Engineer: The target is an HTH hxlR-type domain-containing protein: MTADQSFLADCRARLAFDLLANTWNAVVIWALRHGPERPGALRERIGGISPKVLTETLRRLEFNGLVDRRAHPGSPPRVDYALTDLGHSLLPAIEAFGTWAFEHGDEVMAAQERASGD

The starting binder is an antibody Fv: VH: EVQLVQSGAEVKKPGESLKISCKGSGYTFTDYFIGWVRQMPGKGLEWMGDIEPLESYITYSEKFKVQVTISADKSISTAYLQWSSLKASDTAMYYCARLPVWSRGEPVNAFDYWGQGTLVTVSS VL: DIVMTQTPLSLSVTPGQPASISCRSSQSVVRSDGDTYLHWYLQKPGQSPQLLIYKVSNRASGVPDRFSGSGSGTDFTLKISRVEAEDVGVYYCSQDSESSTTFGQGTKVEIK

Predicted starting complex, target first:
């Protein structure tokens, strides 16, 4: 399959875009780039994410094979999350998309403002 | 089978403290949020707040955040709702309910199993 | 907080006839993930509430197919195609936003 066919017709390409289009998916993957984190620490670092949304996002990423949930015995028991190898493989794509958004986001917003004014 | 069993009915006087419980069984307690819902006599349902029991992160309804304390003891699979000083206006039925955030490959965020309710009566 | 308004607040229905309950939210209940977290519960007389419909139109396990949910934006509907005696009770819509849950006032359904 050629690269052009992968972007235009292949449902696997659309799956990848759907995973990254969810803002919290990308943010949580990015937050885990330096190693395992507990849900509480993730919520504090990310900011603006509720416990329910963070839990939902972590479960979705686990379901998609992008993070592992790791239980540590103790009293109280502890859980952290870490990127899988598959999760790590998405970091360059997330970084590239974030860089584009940082560099061009104001241009997009200006276009939206012009369209809304019409 | 999933069950949420609540502590028994309470008859209290204004100013007394109270802690009611909700014990979960038949599932992994720390995998699900637990919500508390008030139903005043003859009235509808009011969400009071919920707790993520693994790390004890609590979200309160603005209406209830200074009136009650929500907590959990994950070692005995139990969530709690407590008052430091009851008022007559706290007379109501109180339900706990389980909140799956994620189930069977999709987000849910609906209360799927409910406790039997704890009737709290506060009168002089 | 998002206000959920149900109409009517009370219904008397002849057995076998359809019933329809409206739920309107004060603002969109669509989360940032694109899903709409609008749910329906039934509280039968003397019982705890039970989940009927989640996320607008999905029936919970064990719920008969005479119950259906629909709607979008801020306007949602629960329909019972043929009301049975066991359907008596108070029906509540709810929304689960990213930080709060709110219920409608309830609609009492009775048999004539």

Where do they meet?

Analyst: Mainly along the target's helical stretch from P51 to F63, with R38, R69 and the loop around P77 also involved. HC and LC mark heavy- and light-chain residues, numbered sequentially along each chain; unprefixed residues are the target's. All structures and binding effects here are model predictions, and experiments might disagree.

Engineer: With the start as our reference, how do HC E55D, HC G105W, LC R31L and LC E98I affect affinity?

Analyst: Predicted affinity falls sharply, and the variant has no reliable pose. In the reference, HC E55 forms a salt bridge with R38, and LC R31 forms one with E56. Shortening the first and removing the second's charge could both hurt, though the four mutations cannot be separated.

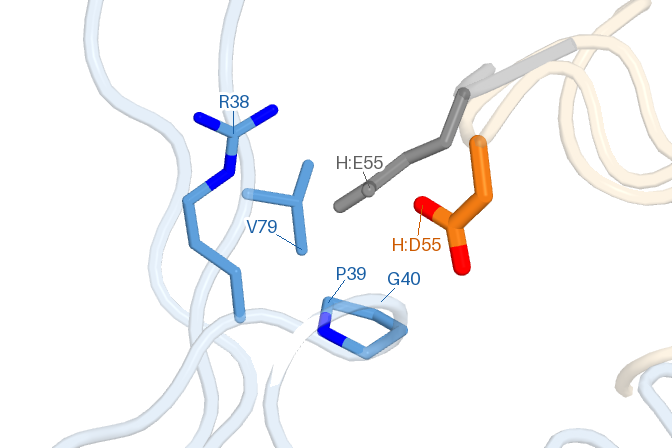
HC E55D overlaid on the reference pose, with the old side chain gray, the new one orange, and target R38, P39, G40 and V79 blue. These views use one predicted model apiece and draw its polar contacts as dashes; only those that persist from model to model count as bonds in the text.

Engineer: Could HC D50L with HC E55D boost binding?

Analyst: No, the pair is predicted to reduce binding greatly, and no dependable pose emerges. Leucine cannot replace HC D50's salt bridge to K52, and the shorter HC D55 may struggle to reach R38. Both variants so far share HC E55D, but neither isolates it.

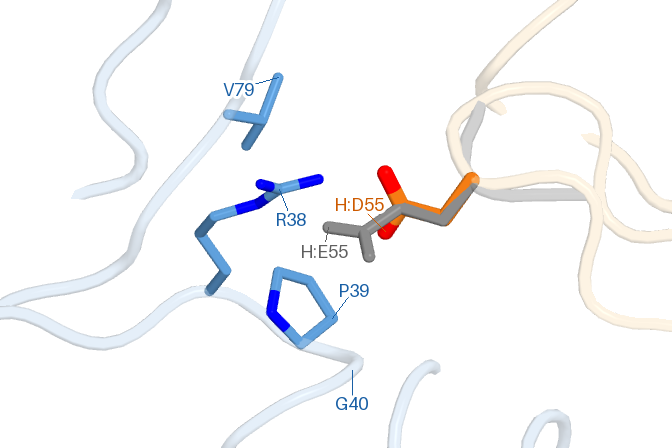
HC E55D overlaid on the reference pose, near target R38, P39, G40 and V79.

Engineer: How do HC R104K and LC E98D alter the interaction?

Analyst: They leave the predicted interaction about the same. Neither arginine nor lysine at HC 104 holds a target contact. LC D98 still rests against V53, while the backbone hydrogen bond to S50 disappears at little apparent cost. The reference stays.

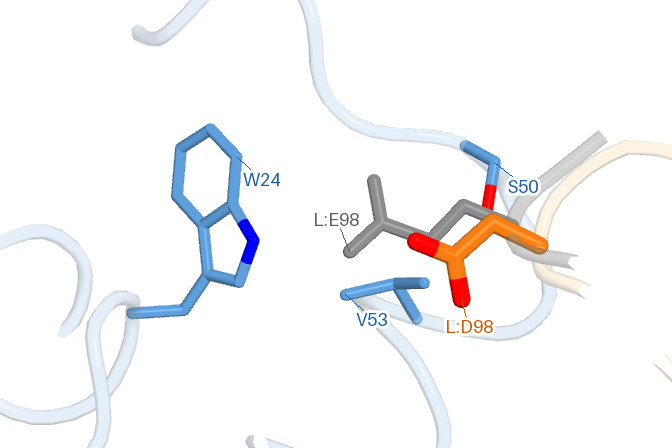
LC E98D with target W24, S50 and V53.

Engineer: Evaluate the effect of HC P107Y and LC E98Q.

Analyst: Computed affinity drops steeply, with no trustworthy placement. HC P107 lies against E56 in the reference. Tyrosine may crowd that spot or loosen the CDR-H3 loop, although the lost charge at LC 98 could also contribute.

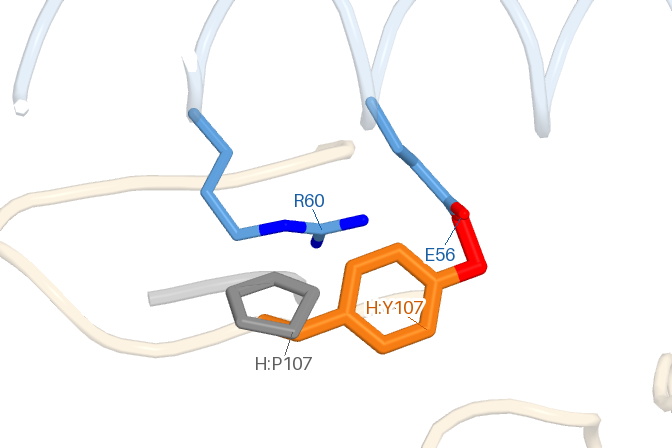
HC P107Y with target E56 and R60.

Engineer: Could HC V101P, HC G105D, LC S32I and LC E98D strengthen binding?

Analyst: No, they are expected to weaken it severely, leaving the pose uncertain. HC V101 nestles against K52, T55 and E56, whereas HC G105 only grazes F63 and LC S32 grazes W24. Proline distorting the loop at that central contact is one possible cause.

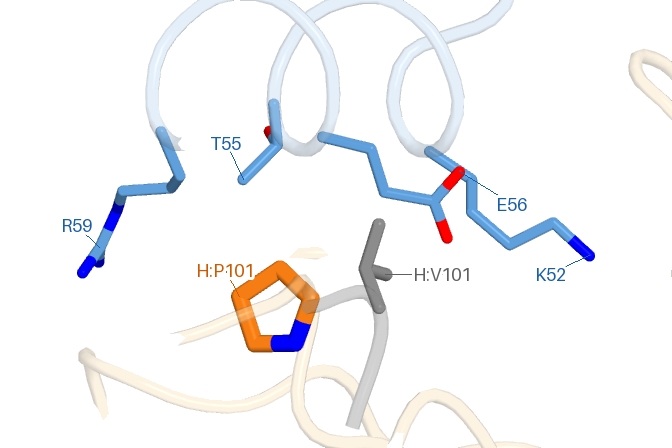
HC V101P with target K52, T55, E56 and R59.

Engineer: State how HC V101Y and LC S32R change the interaction.

Analyst: The modelled interaction is greatly diminished, again without a settled pose. Tyrosine may be too large for valine's place against the helix, but the long, charged arginine introduced near W24 could also be responsible.

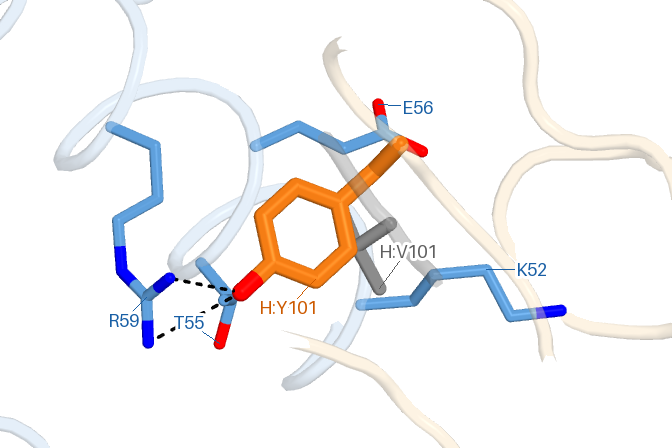
HC V101Y with target K52, T55, E56 and R59.

Engineer: What do HC G105V and LC Y37H do to affinity?

Analyst: Predicted affinity decreases. Neither new residue keeps a steady contact, and E56 loses both its hydrogen bond from LC Y37 and its packing with HC P107. Histidine is perhaps too short. HC N109 now bonds to E56, LC S32 bonds to W24, and HC R104 meets F63, apparently without compensating.

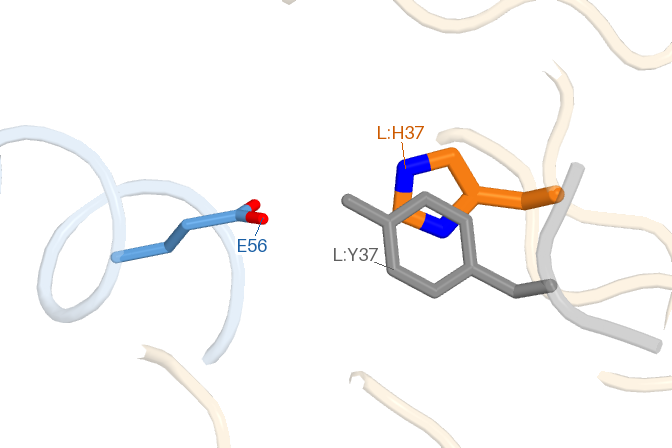
LC Y37H with target E56.

Engineer: Could HC F29E, HC L99E, HC A110V and LC S100P improve binding?

Analyst: No, they are predicted to reduce it. HC E99 adds a salt bridge to K52, and HC T30 bonds to R69. However, HC D31 loses its backbone hydrogen bond to R59, HC F33 leaves T55, and HC K74 stops packing against P77. The other three mutated positions make no lasting target contact, so they may act through loop shape.

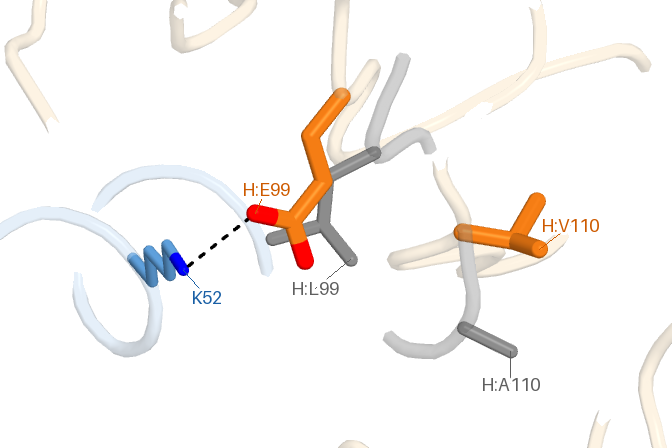
HC L99E and HC A110V with target K52.

Engineer: How do HC D31Q and HC L54E alter the interaction?

Analyst: Its predicted strength is essentially unaltered. HC Q31 still touches R59 and R69 but gives up the salt bridges. HC E54 keeps the V79 packing, adding a hydrogen bond to that backbone and a salt bridge to R38. Gain and loss may cancel, and the start remains the reference.

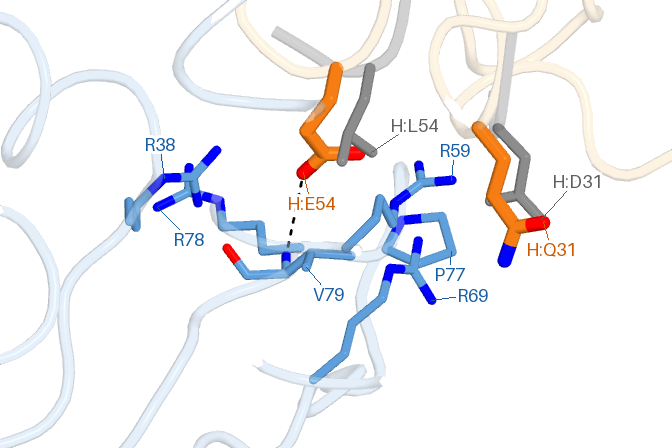
HC L54E and HC D31Q with target R38, R59, R69 and V79.

Engineer: Evaluate HC F33M together with HC L99V.

Analyst: Expected affinity is far lower, and no convincing pose appears. The HC F33 ring covers P51, K52 and T55, while HC L99 touches K52. Flexible methionine and shorter valine probably cover that surface less well.

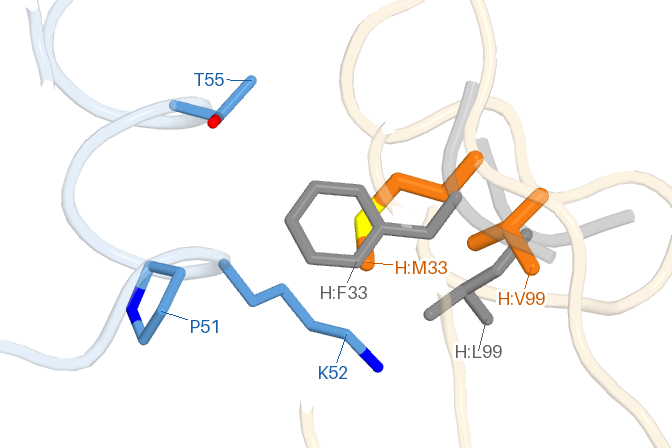
HC F33M and HC L99V with target P51, K52 and T55.

Engineer: Could HC Y57S with LC E98D boost binding?

Analyst: Yes, predicted binding improves, and this variant becomes the reference. HC S57 keeps tyrosine's contact with P51 but releases G40. LC D98 retains the S50 hydrogen bond and V53 packing. The earlier level result with LC E98D and HC R104K hints that serine matters, but the contacts do not explain the gain.

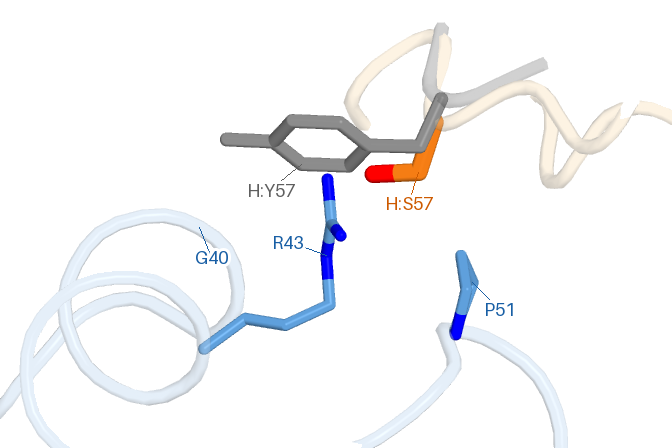
HC Y57S with target G40, R43 and P51.

Engineer: State how HC D31E and LC D33N affect the interaction.

Analyst: The predicted interaction is enhanced, and both mutations carry forward. HC D31 only brushes R59 and R69 in the outgoing reference, whereas the longer glutamate forms a salt bridge with R69. LC D33N removes a negative charge beside E56, and HC N109 gains a hydrogen bond there. Better charge matching is plausible, although LC D35 now approaches E56.

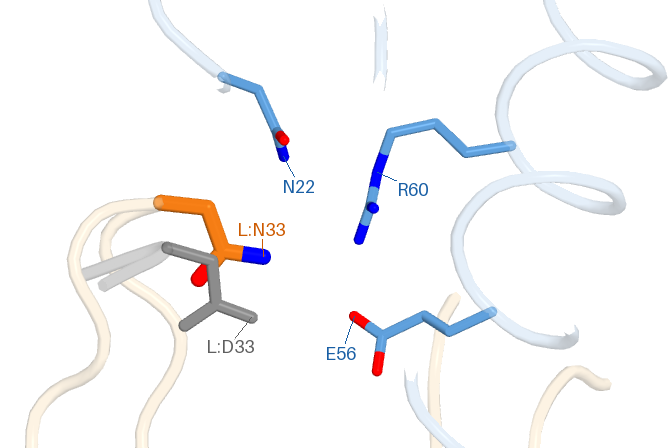
LC D33N with target N22, E56 and R60.

Engineer: What is the effect of HC F33Y and HC T59V on affinity?

Analyst: Computed affinity decreases. HC Y33 keeps the ring's packing and adds hydrogen bonds to T55 and the backbone of P51 and K52. HC V59 sits more firmly on P51 than threonine does. These contacts do not account for the decline, though burying a hydroxyl can cost more than its bonds repay.

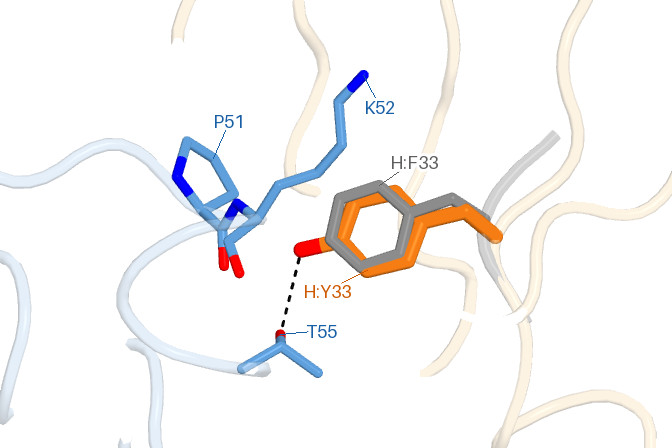
HC F33Y with target P51, K52 and T55.

Engineer: Could HC T28D, HC I58T, HC G105S and HC N109Y tighten binding?

Analyst: Yes, they are expected to, and all four enter the reference. HC Y109 keeps the E56 hydrogen bond and adds packing against K52 and E56. HC D28 gains a salt bridge to R69, HC S105 settles against F63, and HC 58 still has no steady contact. HC T30 also engages R69 and P77, and HC E31 gains a backbone hydrogen bond to R59.

Meanwhile, HC L99 eases off K52, LC Y37 loses its E56 bond, and LC D35's charge no longer sits close to E56. The new tyrosine may be taking over that patch, but no single mutation can be credited.

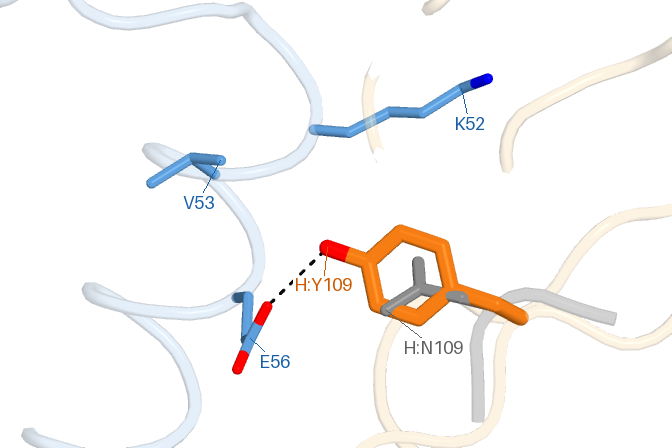
HC N109Y with target K52, V53 and E56.

Engineer: How do HC L99Q and HC S105V alter the interaction?

Analyst: It is predicted to be much diminished, with no reliable pose. HC L99 hardly reaches K52 in the reference, so its hydrophobic side chain may instead support the loop. Valine may fit poorly where HC S105 meets F63. Both variants with HC V105 fare worse, though each has another mutation.

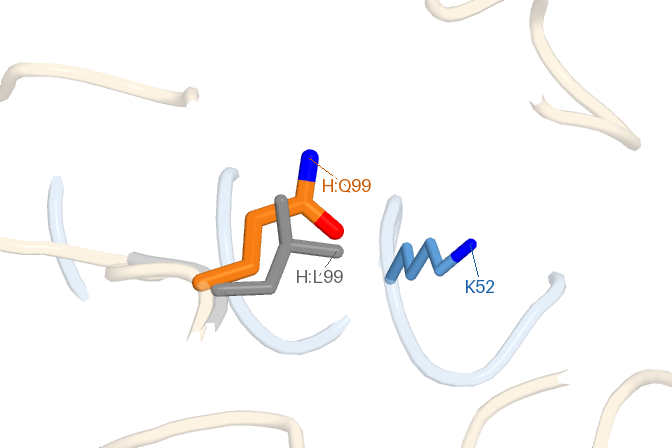
HC L99Q overlaid on the reference pose, near target K52.

Engineer: Evaluate the effect of HC V101A and HC Y109N.

Analyst: Modelled affinity falls a long way. Both smaller residues lose their packing against K52, although HC N109 still bonds to E56. HC D28 and HC T30 also let go of R69. HC L99 and LC Y37 recover their earlier contacts, but LC D35's charge returns beside E56. This suggests that hydrogen bonds to E56 cannot replace close packing on the helix.

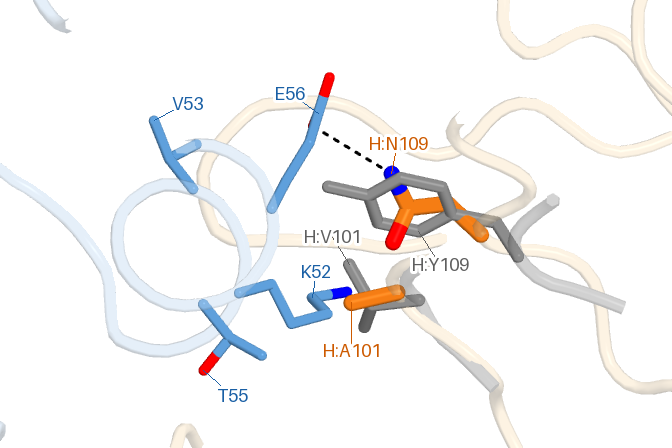
HC V101A and HC Y109N with target K52, V53, T55 and E56.

Engineer: Which design comes out best overall?

Analyst: The one carrying HC T28D, HC D31E, HC Y57S, HC I58T, HC G105S, HC N109Y, LC D33N and LC E98D. It is predicted to bind far better than the start, with a confidently modelled interface: VH: EVQLVQSGAEVKKPGESLKISCKGSGYDFTEYFIGWVRQMPGKGLEWMGDIEPLESSTTYSEKFKVQVTISADKSISTAYLQWSSLKASDTAMYYCARLPVWSRSEPVYAFDYWGQGTLVTVSS VL: DIVMTQTPLSLSVTPGQPASISCRSSQSVVRSNGDTYLHWYLQKPGQSPQLLIYKVSNRASGVPDRFSGSGSGTDFTLKISRVEAEDVGVYYCSQDSDSSTTFGQGTKVEIK

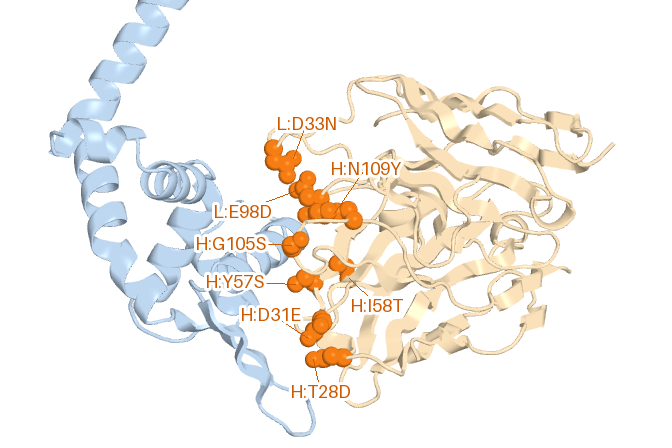
The final complex, with the target pale blue, the binder pale orange, and side chains that differ from the start as orange spheres.

Engineer: What does this target want from a binder?

Analyst: The predictions favor snug hydrophobic and aromatic packing on the helix: HC F33, HC V101, HC P107 and HC Y109 around P51, K52, T55 and E56, with HC W102 extending to R59, R60 and F63. They favor acids facing the target's positive charges, with HC D50 at K52, HC E55 at R38, and HC D28 and HC E31 at R69. Small serines suit HC 57 and HC 105, and a neutral residue suits LC 33 near E56.

They disfavor variants that resize HC 101, replace HC F33 or HC P107, or put valine or tryptophan at HC 105, and extra hydrogen bonds alone do not ensure a gain. Since every variant combines mutations, these preferences for individual positions remain inferences.